Q: A loop tryptophan stands out in this site, alongside a stretch rich in glutamates. What should I know before changing a nanobody aimed at it? The target is a GAF domain-containing protein from Actinomycetota.

Target sequence: MRACGLEALERILSDDGEPDDVLRSAVGALAEEPALVWAGVAFLEENELELGPQAGEPDEARRRRFPIVYNGSPVGELWVDGDSDSDFLAHVADLLSTHVLIGWDTRGERWDP

Starting nanobody: EVQLVESGGGLVQPGGSLRLSCAASGFEDFSSLQIGWVRRAPGKGEELVARIFIKVRFTSYADSVKGRFTISADISKNTAYLQMNSLRVEDTAVYYCARARRYSGGGYYYIDYWGQGTLVTVSS

Backbone model:
């Protein structure tokens, strides 16, 4: 059921190459899970959540949210649309915690210096 | 009004050290910020050399400066620091303090406030 998706995610998260692409690859892999149609990572800043990387076709009626925690402090949420196993998704959220903190990418974006 | 003001740049010999400061003002909660140091060398693009998520005390560094540079913050002074040790000629650049903000159009983060920059020159 979810074994192929978890293996792909673990491979993505073990990759040292491009920290700025890891979250995009992770949500892409999640959106390809058979039970999911969409995935996103929301960043927590000043008690507000801002949706960042996402993939798939959103279906907000099926949205579920899993906290991403680093050293006891919330840093974001994993959002998914669909019915995949809650223990699996909570585990993915745990695996994302460092990558949520590393993923600072200005490449190809507008910057108003 | 929000401001980031850098200081501490100057001329230093290779192998030397400098500490850059970034005084922040006008922010509602400094401890909730992400602060980065970005450098621009003549004829080169921008490089994010160090970043701190102040609230969780998470830091990250470009490979080019790992082991030599340390980013930190003092919440009581609303100030972030970049300690630069074992400086090399290739570290010569204008260093900017920057506030990262959540990205509204996709991706991860964008910078919405920049300081004026402080010049670091490393030469014999």
């Amino acid at each position: 059921m979810r074994a192929c998706g978890l293996e792909a995610l673990e491979r993505i998260l073990s990759d040292d190459g491009e920290p700025d692409d890891v979250l995009r690859s992770a949500v892409g892999a999640l959106a390809e899970e058979p039970a999911l149609v969409w995935a996103g990572v929301a960043f927590l800043e000043e008690n507000e959540l801002e949706l960042g990387p996402q993939a798939g076709e959103p279906d907000e009626a099926r949205r579920r949210r899993f906290p991403i925690v680093y050293n006891g402090s919330p840093v974001g949420e994993l959002w998914v649309d669909g019915d995949s196993d809650s223990d699996f998704l909570a585990h993915v959220a745990d695996l994302l915690s460092t990558h949520v903190l590393i993923g600072w990418d200005t490449r190809g974006e507008r910057w108003d210096p | 009004e929000v401001q980031l003001v850098e200081s501490g740049g100057g001329l230093v010999q290779p192998g030397g050290s400098l500490r850059l400061s970034c005084a922040a003002s006008g922010f509602e909660d400094f401890s909730s910020l992400q602060i980065g140091w970005v450098r621009r060398a003549p004829g080169k693009g921008e490089e994010l050399v160090a970043r701190i998520f102040i609230k969780v005390r998470f830091t990250s560094y470009a490979d080019s400066v790992k082991g030599r540079f340390t980013i930190s913050a003092d919440i009581s002074k609303n100030t972030a620091y970049l300690q630069m040790n074992s400086l090399r000629v290739e570290d010569t650049a204008v260093y900017y303090c920057a506030r990262a903000r959540r990205y509204s159009g996709g991706g991860y983060y964008y910078i919405d406030y920049w300081g004026q920059g402080t010049l670091v020159t490393v030469s014999s």

A: Every structure and binding effect here is a computer prediction, with nothing measured. Numbering runs sequentially along each chain, without an antibody scheme, and all changes are in the binder.

Q: Would Asp29Asn + Arg102Ser, in CDR1 and CDR3, be a step backward?

A: The starting design has no reliable pose, so the old contacts are unknown. Yes, predicted binding worsens, and the start remains the current lead. The mutant cannot be placed reliably either, leaving no contacts to explain the result.

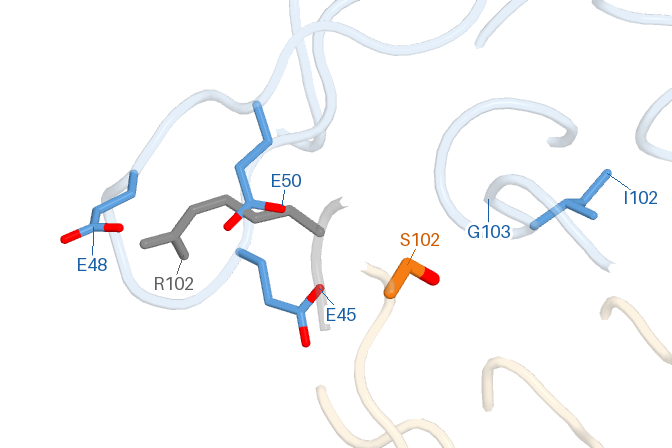
Arg102Ser, with the old side chain gray, the new one orange, and target residues including Glu45, Glu48 and Glu50 blue. In every panel, a dashed line is a polar contact in that particular model; some don't hold up in repeat predictions, and the text doesn't count them.

Q: Estimate whether Val56Lys + Phe58Val improves, impairs or maintains binding.

A: Both sit in CDR2, with no dependable contacts yet. The pair likely impairs it, and the pose stays unresolved. Losing hydrophobic surface may matter, but neither change is isolated.

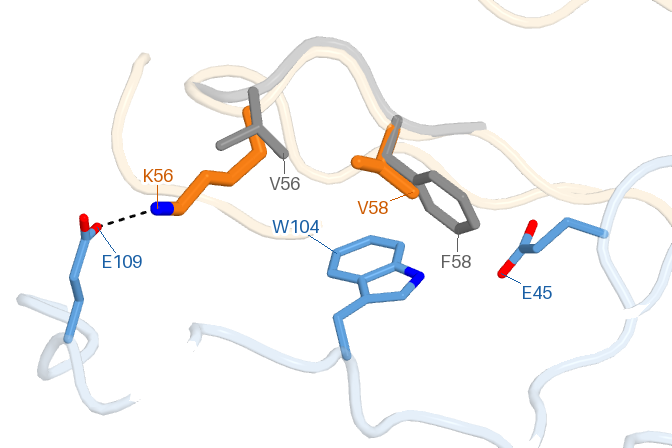
Val56Lys + Phe58Val near target Glu45, Trp104 and Glu109, with the old binder overlaid on the new pose.

Q: Is Gly107Thr an improvement or a regression?

A: This CDR3 glycine has no side chain and no known partner. The prediction is an improvement, and this mutant becomes the current lead. A credible pose emerges, with Thr107 hydrogen-bonding to target Asp20 and nestling against Asp20, Leu23, Phe43 and Pro53. A small branched side chain probably fills space that glycine leaves empty, and may steady the loop.

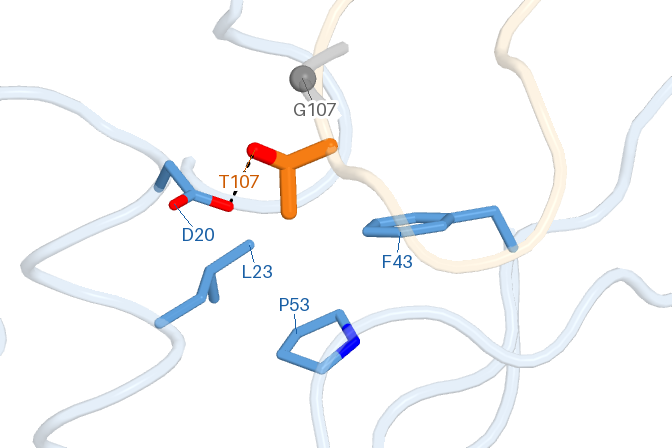
Gly107Thr among target Asp20, Leu23, Phe43 and Pro53, with the old binder overlaid on the new pose.

Q: Does Ala100Phe + Arg102Tyr loosen the binder's hold?

A: In CDR3, Ala100 touches target Trp104. Arg102 lies against target Phe43 and Glu45, makes a salt bridge and a backbone hydrogen bond with Glu45, and bonds to the backbone of Val100. Yes, the predicted hold is reduced, and the pose becomes uncertain. Tyrosine cannot replace the salt bridge and phenylalanine may crowd the tryptophan, so either could be responsible.

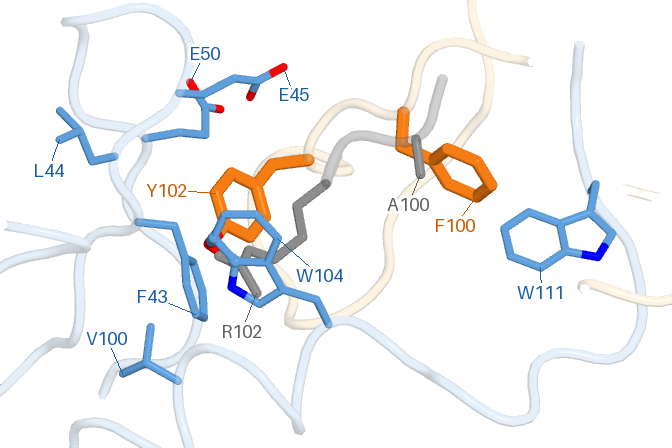
Ala100Phe + Arg102Tyr with target Phe43, Glu45, Val100 and Trp104.

Q: Should I expect Phe53Asp + Tyr103Arg to boost binding?

A: Phe53 in CDR2 rests on target Leu101, while Tyr103 in CDR3 has no consistent partner. No, expect a decline. No trustworthy pose remains. Putting a charge against leucine is a plausible cost, though the arginine may contribute.

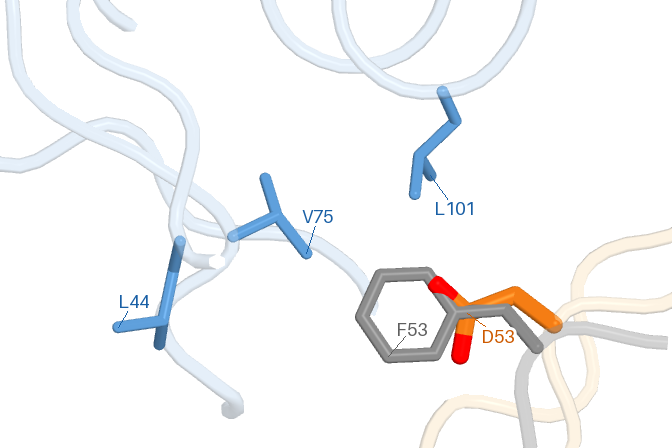
Phe53Asp with target Leu44, Val75 and Leu101.

Q: Would Arg101Lys be a step backward?

A: Arg101 in CDR3 only grazes target Glu45. No, the prediction is more like standing still, and the current lead stays. Lysine finds no lasting partner. Binder Val56 and Phe58 gain contacts with target Leu101 and Ile102 respectively, while binder Leu33 loses target Glu46. Keeping the charge at a loosely engaged position apparently costs little.

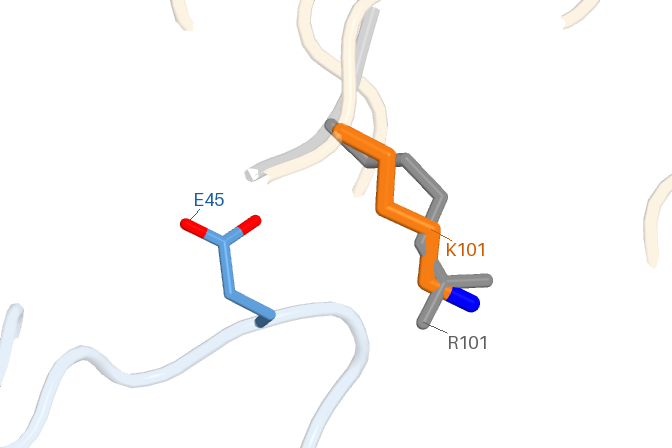
Arg101Lys beside target Glu45.

Q: Estimate whether Thr107Leu improves, impairs or maintains binding.

A: Thr107 bonds to target Asp20 and touches Leu23, Phe43 and Pro53. Leucine likely impairs binding. The binder no longer has a clear placement, suggesting that the longer side chain fits this spot poorly.

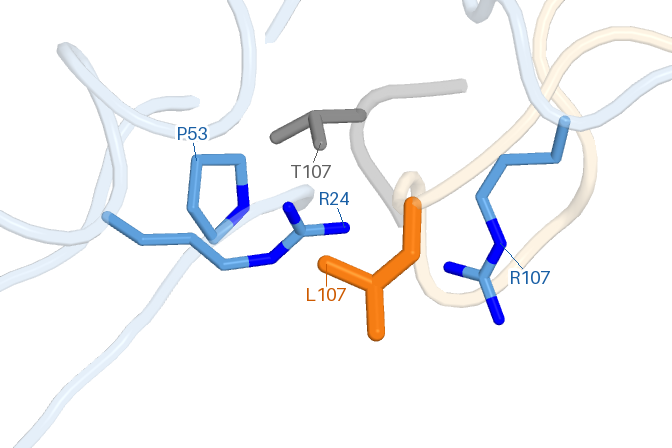
Thr107Leu near target Arg24, Pro53 and Arg107, with the old binder overlaid on the new pose.

Q: Is Ser32Ala an improvement or a regression over the current lead?

A: Ser32 in CDR1 sits against target Glu46. It is a predicted improvement, so Ala32 joins Thr107 in the current lead. Alanine keeps that contact, and binder Arg101 now settles against target Glu45. The hydroxyl seems dispensable, though these small differences do not clearly explain the gain.

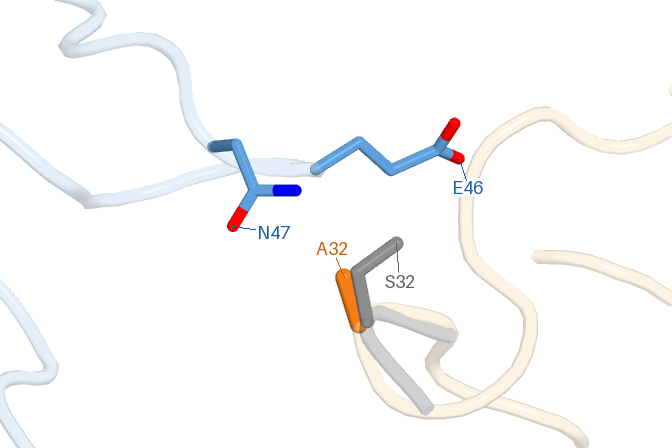
Ser32Ala beside target Glu46 and Asn47.

Q: Does Val56Tyr reduce how well the binder holds on?

A: Val56 in CDR2 contacts target Tyr70 and Ser73. Yes, the modelled hold is reduced. The pose becomes unreliable, perhaps because the ring is too bulky for the space valine occupies.

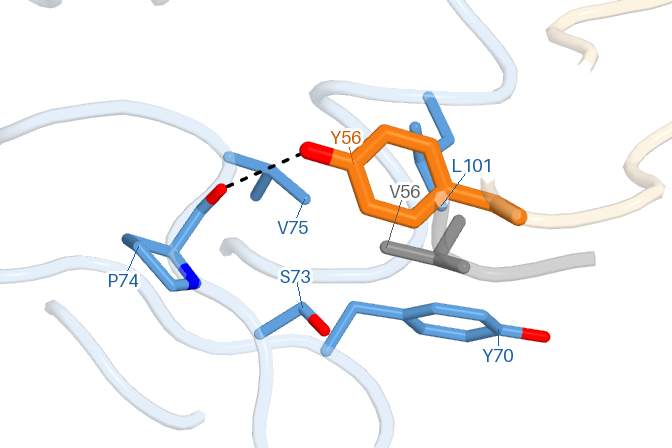
Val56Tyr with target Tyr70, Ser73, Pro74 and Val75.

Q: Should I expect a boost from Gln34Ile?

A: Gln34 in CDR1 hydrogen-bonds to target Glu45 and leans on Trp104. No, expect a steep decline. There is no convincing pose, and isoleucine's inability to hydrogen-bond with the glutamate is a likely factor.

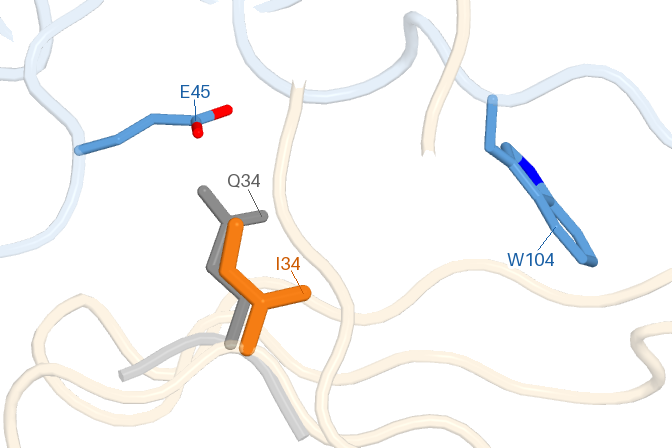
Gln34Ile with target Glu45 and Trp104.

Q: Would Ala32Tyr + Arg102Tyr set this binder back?

A: Ala32 touches target Glu46, and Arg102 engages target Phe43, Glu45 and Val100. Yes, predicted binding worsens greatly, with no dependable pose. Every mutant replacing Arg102 fares worse, which suggests that it matters, but each carries a second change that could share the blame.

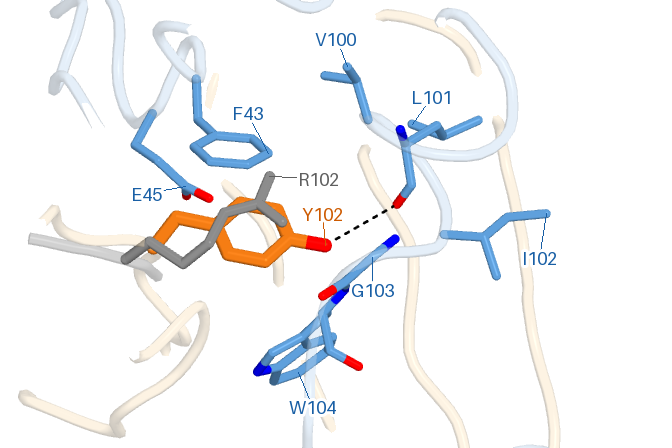
Arg102Tyr with target Phe43, Glu45, Val100 and Trp104.

Q: Estimate whether Thr107Val improves, impairs or maintains binding.

A: In the current lead, Thr107 touches target Asp20 and Pro53 and hydrogen-bonds to the aspartate. Valine likely maintains binding, and threonine stays. Val107 contacts target Pro19, Asp20, Leu23 and Pro53. Binder Gly105 and Tyr108 gain hydrogen bonds to target Arg24 and Glu18 respectively, while some packing elsewhere disappears. Since valine serves and leucine does not, compact shape seems more important than the hydroxyl.

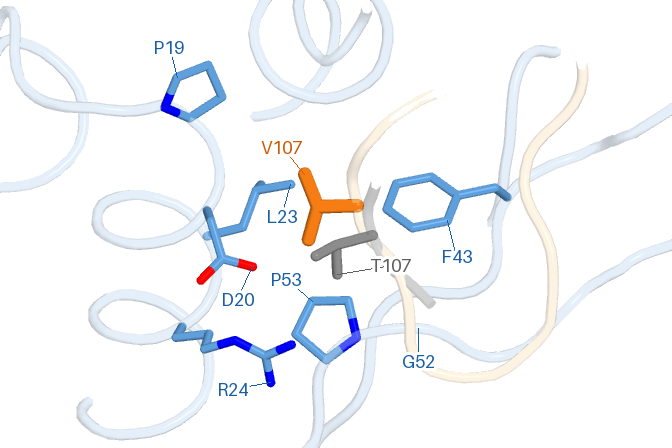
Thr107Val among target Pro19, Asp20, Leu23 and Pro53.

Q: Is Gln34Tyr an improvement or a regression?

A: Gln34 again starts with its bond to target Glu45 and its contact with Trp104. The prediction is a regression. Tyrosine touches target Leu101 and Trp104, hydrogen-bonding to the leucine's backbone and to the tryptophan, but the pose shifts and other contacts are traded. Both replacements for Gln34 give up the Glu45 bond, and the new contacts here apparently fail to compensate.

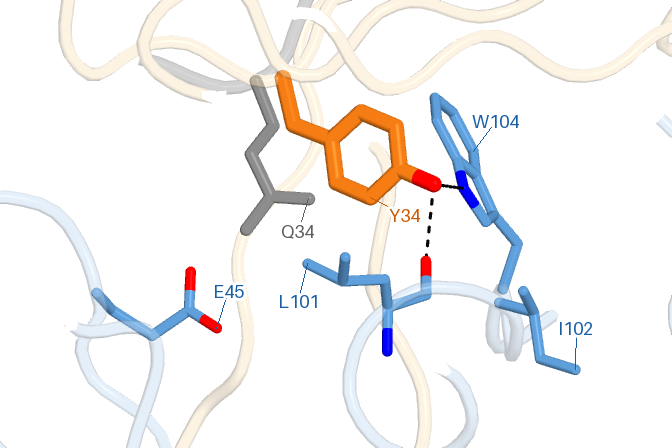
Gln34Tyr with target Glu45, Leu101, Ile102 and Trp104.

Q: Does Phe53Tyr + Gly105Ile weaken the hold?

A: Phe53 touches target Val75 and Leu101, and Gly105 in CDR3 pairs backbone to backbone with target Leu51. No, the computed hold is about the same, and neither change is kept. Tyr53 retains target Leu101 and bonds to the backbone of Leu44, while Ile105 has no persistent contact. A gain and a loss may cancel.

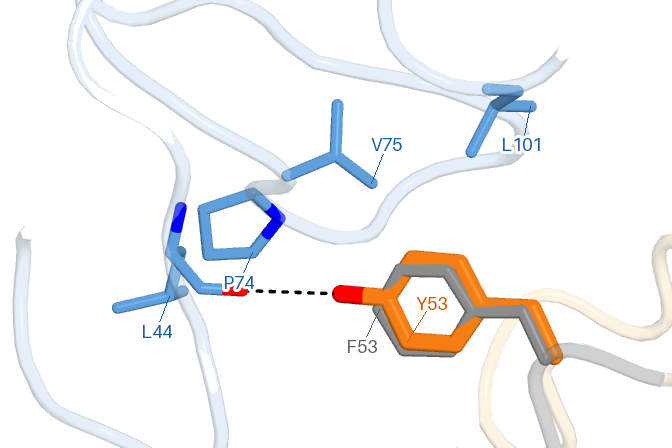
Phe53Tyr with target Leu44, Val75 and Leu101.

Q: Should I expect Lys55Asn + Ile111Leu to boost binding?

A: Lys55 in CDR2 hydrogen-bonds to target Asn47, and Ile111 in CDR3 rests on target Trp111. Yes, a large boost is predicted, and both enter the current lead. Asn55 just brushes target Ser73, and Leu111 stays on the tryptophan. Binder Arg101 gains a salt bridge to target Glu48, while binder Trp114 loses target Pro113. The new bridge or a better leucine fit may help, but neither change can take the credit alone.

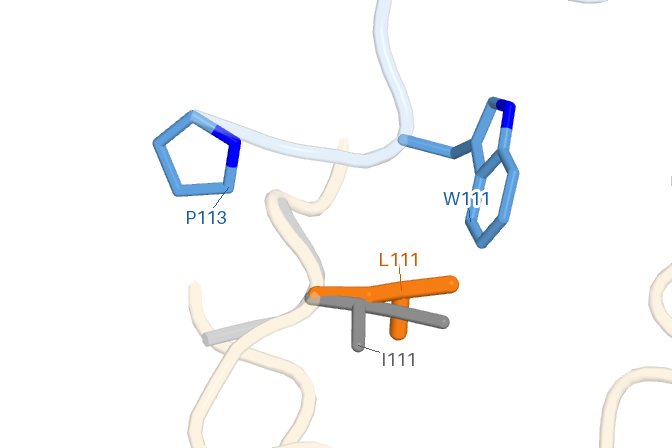
Ile111Leu beside target Trp111 and Pro113.

Q: Would Arg51Leu be a step backward?

A: Arg51 in CDR2 hydrogen-bonds to the backbone of target Leu101 and lies against Trp104. Yes, predicted binding worsens sharply. Leucine keeps the tryptophan contact but loses the bond, and binder Val56 leaves target Ser73 and Val75. Despite some new packing elsewhere, arginine's reach and polar tip appear important.

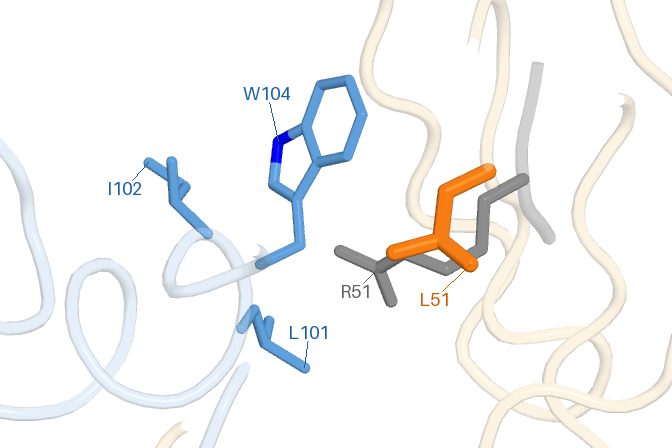
Arg51Leu with target Leu101, Ile102 and Trp104.

Q: Which design comes out best overall?

A: The one carrying Ser32Ala + Lys55Asn + Gly107Thr + Ile111Leu. It is predicted to bind far better than the start, with moderate confidence in its interface.

Its sequence: EVQLVESGGGLVQPGGSLRLSCAASGFEDFSALQIGWVRRAPGKGEELVARIFINVRFTSYADSVKGRFTISADISKNTAYLQMNSLRVEDTAVYYCARARRYSGGTYYYLDYWGQGTLVTVSS

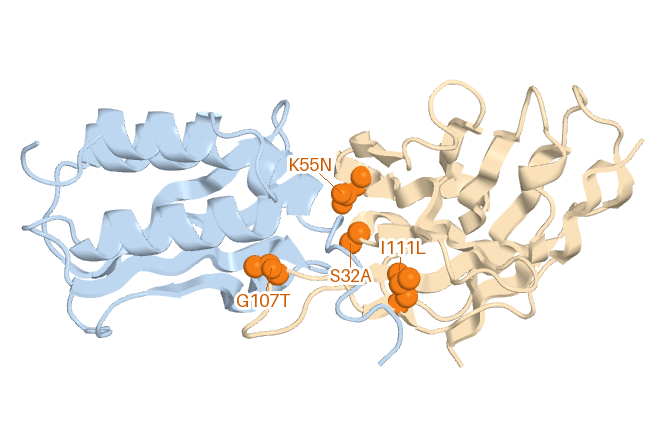
The whole final complex, with the target pale blue, the binder pale orange, and side chains that differ from the start as orange spheres.

Q: What does this target want from a binder?

A: The predictions favor positive charge facing its acidic stretch, where binder Arg99, Arg101 and Arg102 together form salt bridges with target Glu45, Glu46, Glu48 and Glu50. They also favor covering its hydrophobic surfaces. Binder Leu48, Arg51 and Tyr109 surround target Trp104, and binder Leu111, kept together with Asn55, meets target Trp111. Binder Phe53, Val56 and Phe58 cover the patch formed by target Tyr70, Val75, Leu101 and Ile102.

On the binder, they prefer a compact threonine or valine at 107, alanine over serine at 32, and the hydrogen-bonding side chains of Gln34 and Arg51. They disfavor extra bulk at 56 or 107 and purely hydrophobic replacements at 34 or 51. Less certainly, because the evidence comes from paired changes, they also argue against removing Arg102 or putting charges on the hydrophobic face of CDR2.